# Shaping a minibinder for a thioesterase domain-containing protein

The target, a thioesterase domain-containing protein from Alphaproteobacteria: MTTHEELLARLNADLPPSGILLGAEILELDPSGRVRMSFVATPAFCNPNGTVQGGIVAAMLDDAAEMACVADAGKRIFVATIEMKVSFLLPAKAGKLYAEGRVIKRGRMIAFLEADLFDGEGALLARMTSTAAPRAF

The starting design, a 76-residue minibinder: SREQLRRLIQDVRDSRNESELLANIERAADFADANGLSEEVDDLAIATVARMAALRLPLTPDLDAAFERFDAIFAQ

The target site combines strand residues I82, E83, I104, K105, F112 and T131 with a loop carrying G107, R108, M109 and I110. The binder faces it with helix 3, helix 4 and the loop between them. All structures and binding effects described here are computed, and none is measured.

Each trial makes one or two swaps in the baseline, the best design so far, which at first is the starting design.

## The binder's loop and its flanking helices

Binder L59 rests against target K105 and F112. What does L to A at position 59 do?

Predicted binding is weaker, and the swap is dropped. The variant has no reliable pose from which to read contacts, but alanine is probably too short to cover the F112 ring and the hydrocarbon stem of K105.

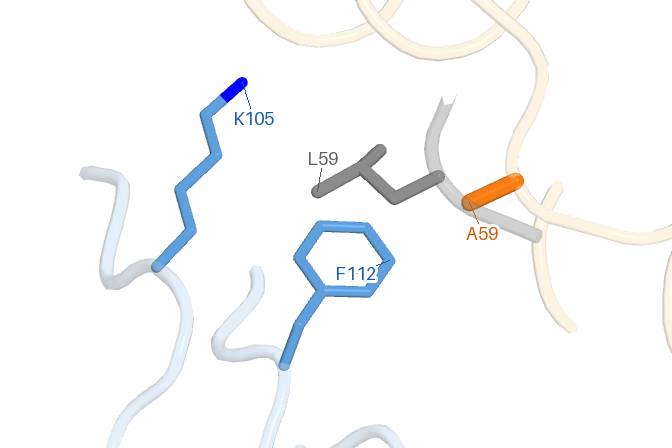
L to A at position 59 beside target K105 and F112, with the old side chain gray, the new one orange and target residues blue. In every panel, a dashed line is a polar contact in that particular model; the text counts only contacts that most of the models share.

On helix 3, binder A45 lies against target M109 and I110. How does A to L at position 45 fare?

It scores below the baseline and cannot be placed with confidence, so A45 stays. Where a methyl group already reaches the target, there may be little room for leucine.

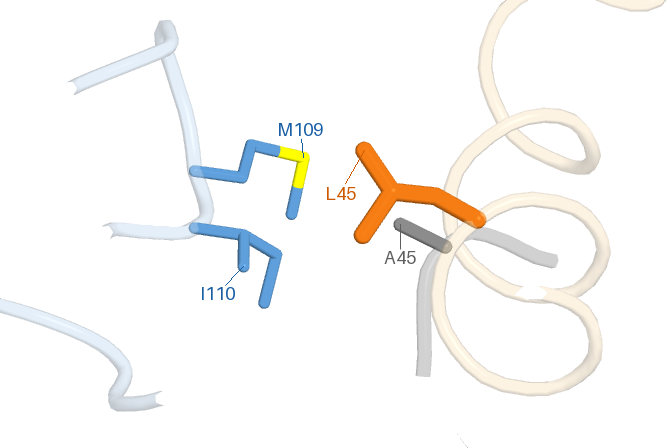
A to L at position 45, with target M109 and I110.

Binder V49 touches target I110 and T131, while F74 on helix 4 meets target M109. What follows from V to Q at position 49 with F to L at position 74?

Computed binding goes down, the pose is uncertain, and neither swap is kept. A polar amide may sit poorly against I110, although the smaller side chain at 74 could also contribute.

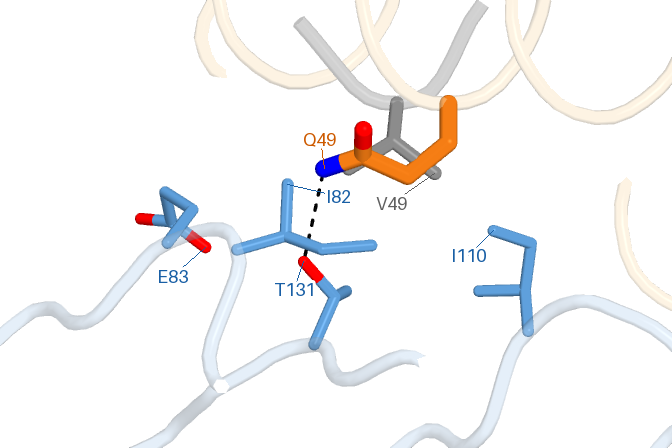
V to Q at position 49, with target I82, E83, I110 and T131.

Binder A53 sits against target E83, and L59 against target K105 and F112. What happens with A to I at position 53 and L to E at position 59?

The pair comes out behind in the prediction and is discarded, with no dependable pose. Glutamate could in principle pair with K105, but its charge likely suits F112 poorly. Crowding by isoleucine is another possibility.

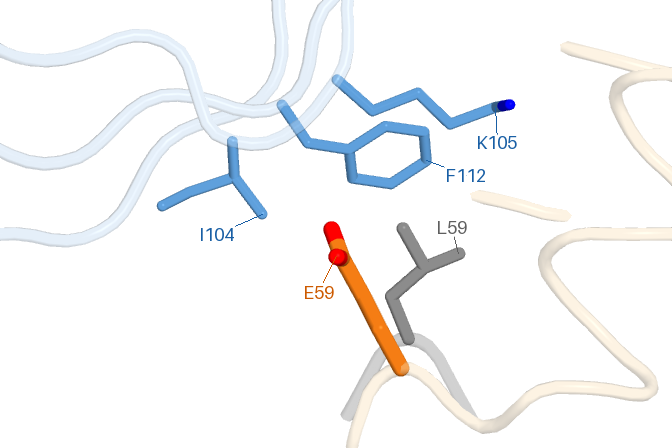
L to E at position 59, laid onto the earlier design's pose, with target I104, K105 and F112.

## Helix 4 and the target's basic residues

Binder D64 forms a salt bridge with target K105. Binder D71 nestles against target G107 and R108 and hydrogen-bonds to the backbone of R108 and M109. What do D to R at position 64 and D to P at position 71 do?

Predicted binding is far weaker, so both aspartates stay. No trustworthy pose emerges, but either swap could be responsible: arginine brings a like charge toward K105, while proline lacks aspartate's hydrogen-bonding group and tends to disrupt helices.

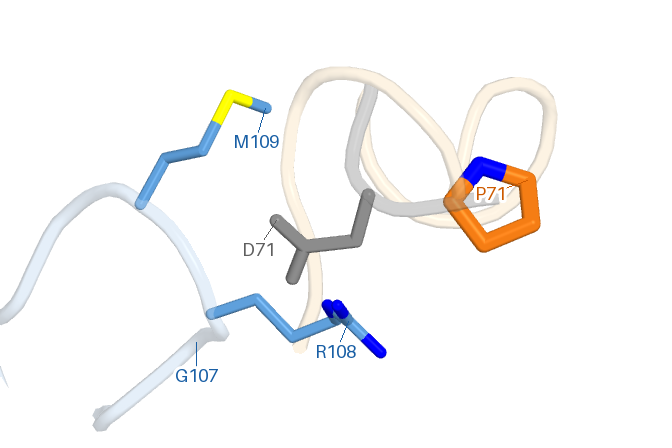
D to P at position 71, laid onto the earlier design's pose, with target G107, R108 and M109.

Binder E68 also makes a salt bridge with target K105, and F74 leans on target M109. How does the design respond to E to T at position 68 with F to N at position 74?

Computed binding goes up, and this becomes the baseline. T68 hydrogen-bonds to K105. N74 still touches M109 and adds a hydrogen bond to target R108, which binder A75 now contacts too. Engaging R108 more fully is a plausible reason, though the two swaps cannot be separated.

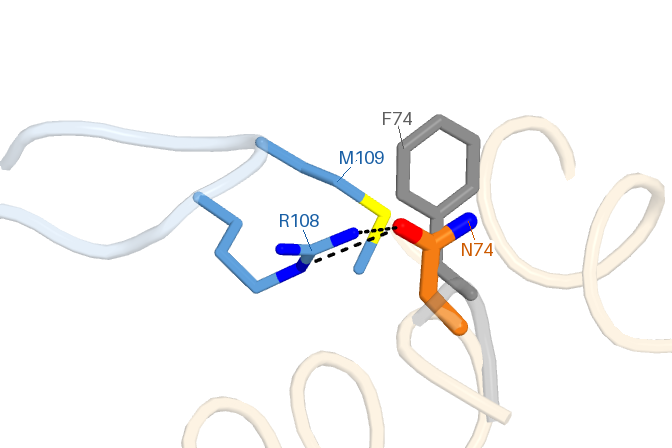
F to N at position 74, with target R108 and M109.

## Around target I110 and F112

Binder A45 contacts target M109 and I110, and L59 contacts target K105 and F112. What comes of A to V at position 45 with L to S at position 59?

The variant scores far below the baseline and is set aside, its pose unresolved. Branched valine may crowd the target loop, and small, polar serine probably gives up leucine's hydrophobic contact.

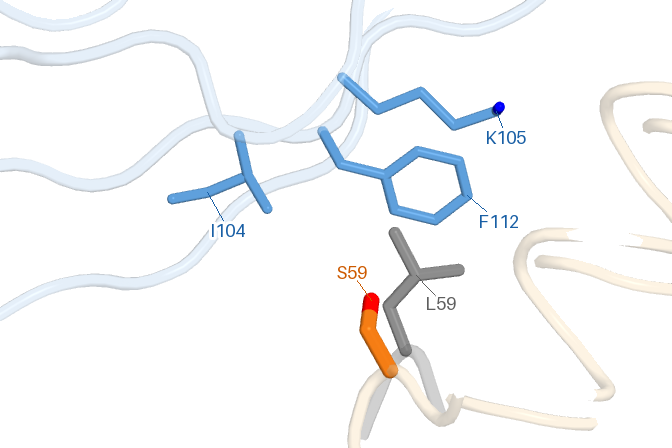
L to S at position 59, laid onto the earlier design's pose, with target I104, K105 and F112.

Binder L59 and D64 share target K105, with the leucine also reaching F112 and the aspartate forming a salt bridge. What about L to W at position 59 and D to E at position 64?

Together they are predicted to weaken binding greatly, and the baseline holds. No pose is convincing. Since hydrophobicity and charge are both preserved, the likely issue is the greater size of one or both side chains.

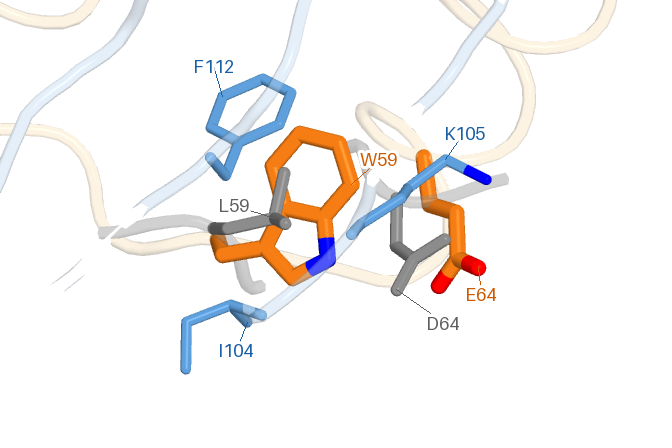
L to W at position 59 and D to E at position 64, with target I104, K105 and F112.

Binder L59 covers target K105 and F112, and A75 touches target R108. What is the effect of L to G at position 59 with A to K at position 75?

Computed binding goes down sharply, the placement is uncertain, and both swaps are dropped. Glycine removes the side chain and may loosen the binder's loop, while lysine may be repelled by R108.

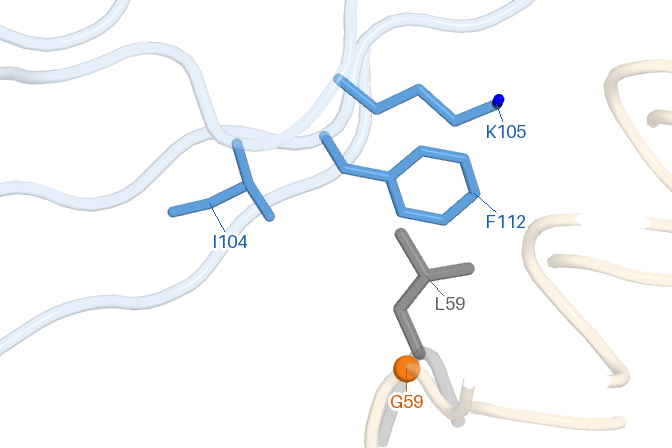
L to G at position 59, laid onto the earlier design's pose, with target I104, K105 and F112.

On helix 4, binder F67 presses against target I110 and F112. How does F to Y at position 67 compare?

Predicted binding is weaker, so F67 stays. Tyrosine keeps both contacts and also reaches target K105. Binder V49 gains target F112, while A45 loses target I110. These contacts do not clearly explain the result, though the added hydroxyl may be costly to bury or may shift the fit.

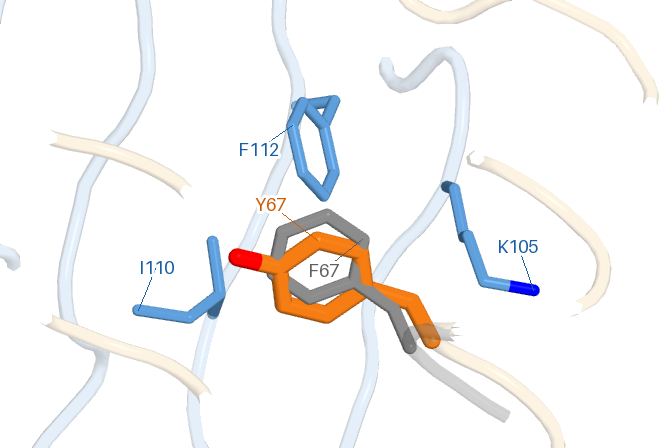
F to Y at position 67, with target K105, I110 and F112.

## The edges of the interface

Binder T68 hydrogen-bonds to target K105, and F70 only grazes target M109. What do T to D at position 68 and F to L at position 70 bring?

They come out ahead in the prediction, and both enter the baseline. D68 forms a salt bridge with K105, while L70 remains at the fringe of M109. The charge pair may help, but glutamate made one here too, and leucine could matter through the binder's own packing.

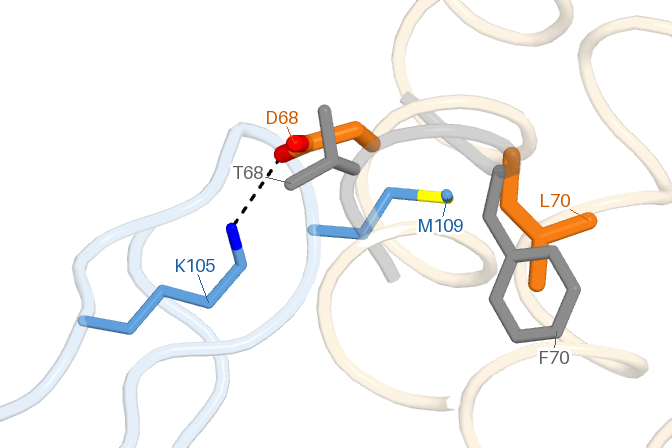
T to D at position 68 and F to L at position 70, with target K105 and M109.

Binder M52 brushes target F112, while N74 hydrogen-bonds to target R108 and touches M109. What happens with M to Y at position 52 and N to F at position 74?

This variant scores far below the baseline, has no settled pose and is not kept. Phenylalanine cannot make the hydrogen bond to R108, consistent with the earlier gain that accompanied N74. The bulky tyrosine could also be to blame.

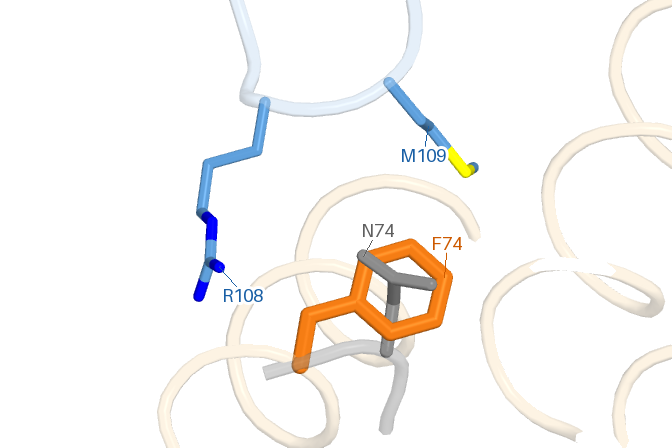
N to F at position 74, with target R108 and M109.

Binder A50, on helix 3, has no lasting contact with the target. What does A to L at position 50 do?

The swap is predicted to strengthen binding and is carried forward. L50 reaches target I82. As the only change, it earns the credit, probably because it extends the hydrophobic contact to a strand residue beyond alanine's reach.

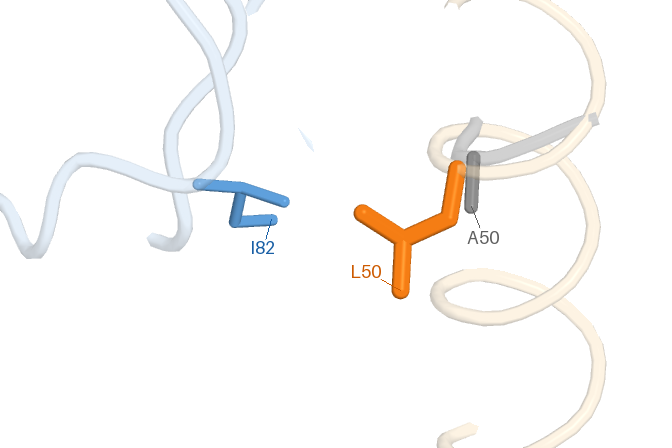
A to L at position 50, with target I82.

## Both sides of the target loop

Binder A45 meets target M109 and I110, while N74 touches M109 and hydrogen-bonds to target R108. How do A to Q at position 45 and N to L at position 74 fare?

Predicted binding is much weaker, and the baseline stands. Q45 touches only I110, and L74 rests on R108 without the hydrogen bond. Binder D42 gains contact with M109, but V41 loses it, F67 loses I110, and D71 loses its bond to the M109 backbone. Such scattered losses suggest that the swaps unsettle the fit of both helices around the loop.

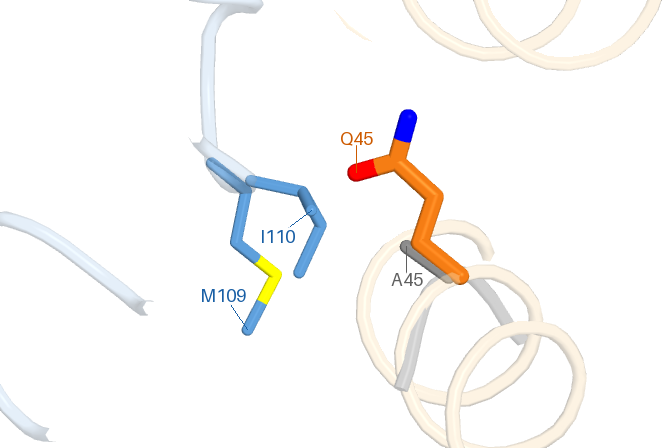
A to Q at position 45, with target M109 and I110.

Binder D42, which began in a salt bridge with target R135, now just skims M109. Binder R56, initially near the like charge of target K85, has no persistent contact. What follows from D to V at position 42 with R to G at position 56?

Computed binding goes up, and both swaps join the baseline. V42 settles against M109, while G56 makes no regular contact. Valine likely suits the nonpolar methionine better than aspartate does, though removing a positive charge or easing the binder's loop with glycine may also help.

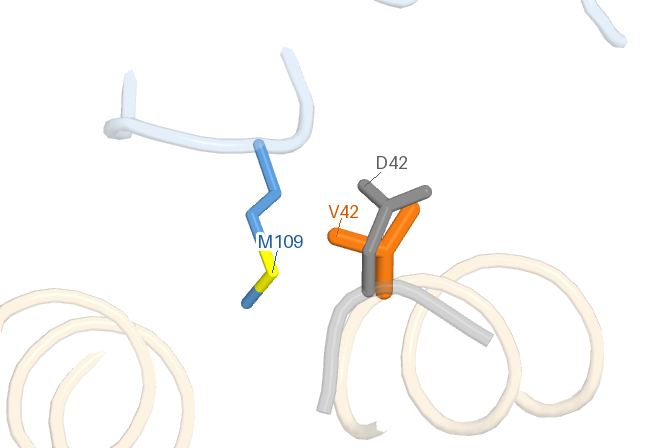
D to V at position 42, with target M109.

Binder D71 lies against target G107 and R108 and hydrogen-bonds to the backbone of R108 and M109. What is the effect of D to Q at position 71?

It comes out far behind in the prediction, so D71 stays. Glutamine keeps the G107 contact and the R108 backbone bond, but loses the M109 bond and the packing against R108. Binder F67 also loses target I110, and A75 loses R108. A short, charged carboxylate probably fits these adjacent backbone NH groups better than a longer, neutral amide.

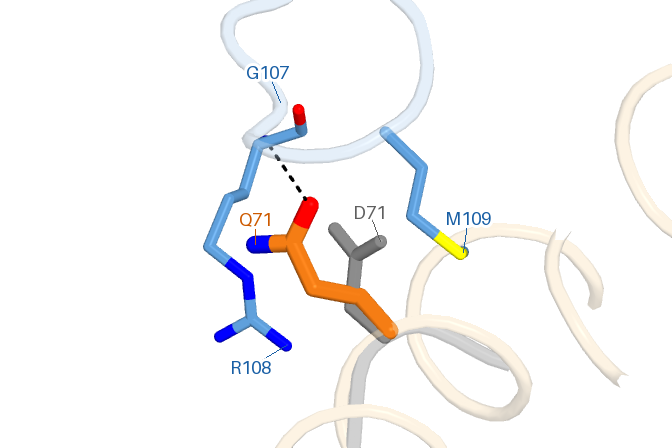
D to Q at position 71, with target G107, R108 and M109.

## The whole interface

The best design overall: SREQLRRLIQDVRDSRNESELLANIERAADFADANGLSEEVVDLAIATVLRMAALGLPLTPDLDAAFDRLDAINAQ

Its predicted binding is far stronger than that of the starting design, and its modelled interface is confident. It carries forward V42, L50, G56, D68, L70 and N74.

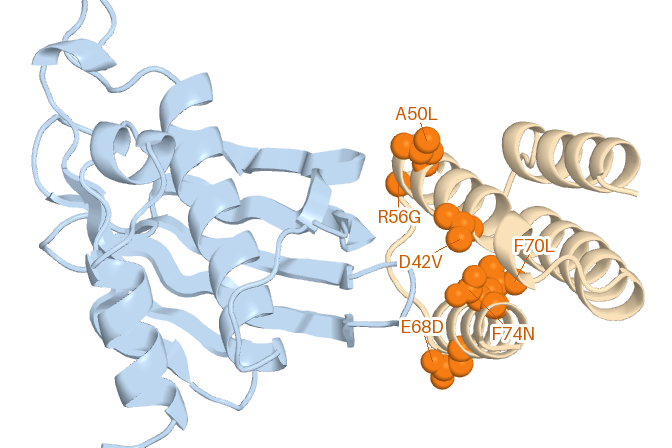
The final complex, with the target pale blue, the binder pale orange and side chains that differ from the start as orange spheres.

The predictions favor a binder with a closely fitted nonpolar face. On helix 3, that means V41 and V42 against target M109, a small A45 against M109 and I110, V49 against I110 and T131, and L50 reaching I82. Binder L59 and F67 cover target F112.

Along helix 4, they favor polar partners: aspartate at 71 for the target loop's backbone, acidic residues at 64 and 68 for target K105, and asparagine at 74 for target R108. Single swaps support the choices at 45, 50, 59, 67 and 71, while the others rest on paired swaps or modelled contacts.

They disfavor enlarging A45, replacing L59, adding a hydroxyl to F67 or giving up the carboxylate of D71. With less certainty, they also argue against a polar residue at 49, a hydrophobic one at 74, and positive charge facing target K105 or R108.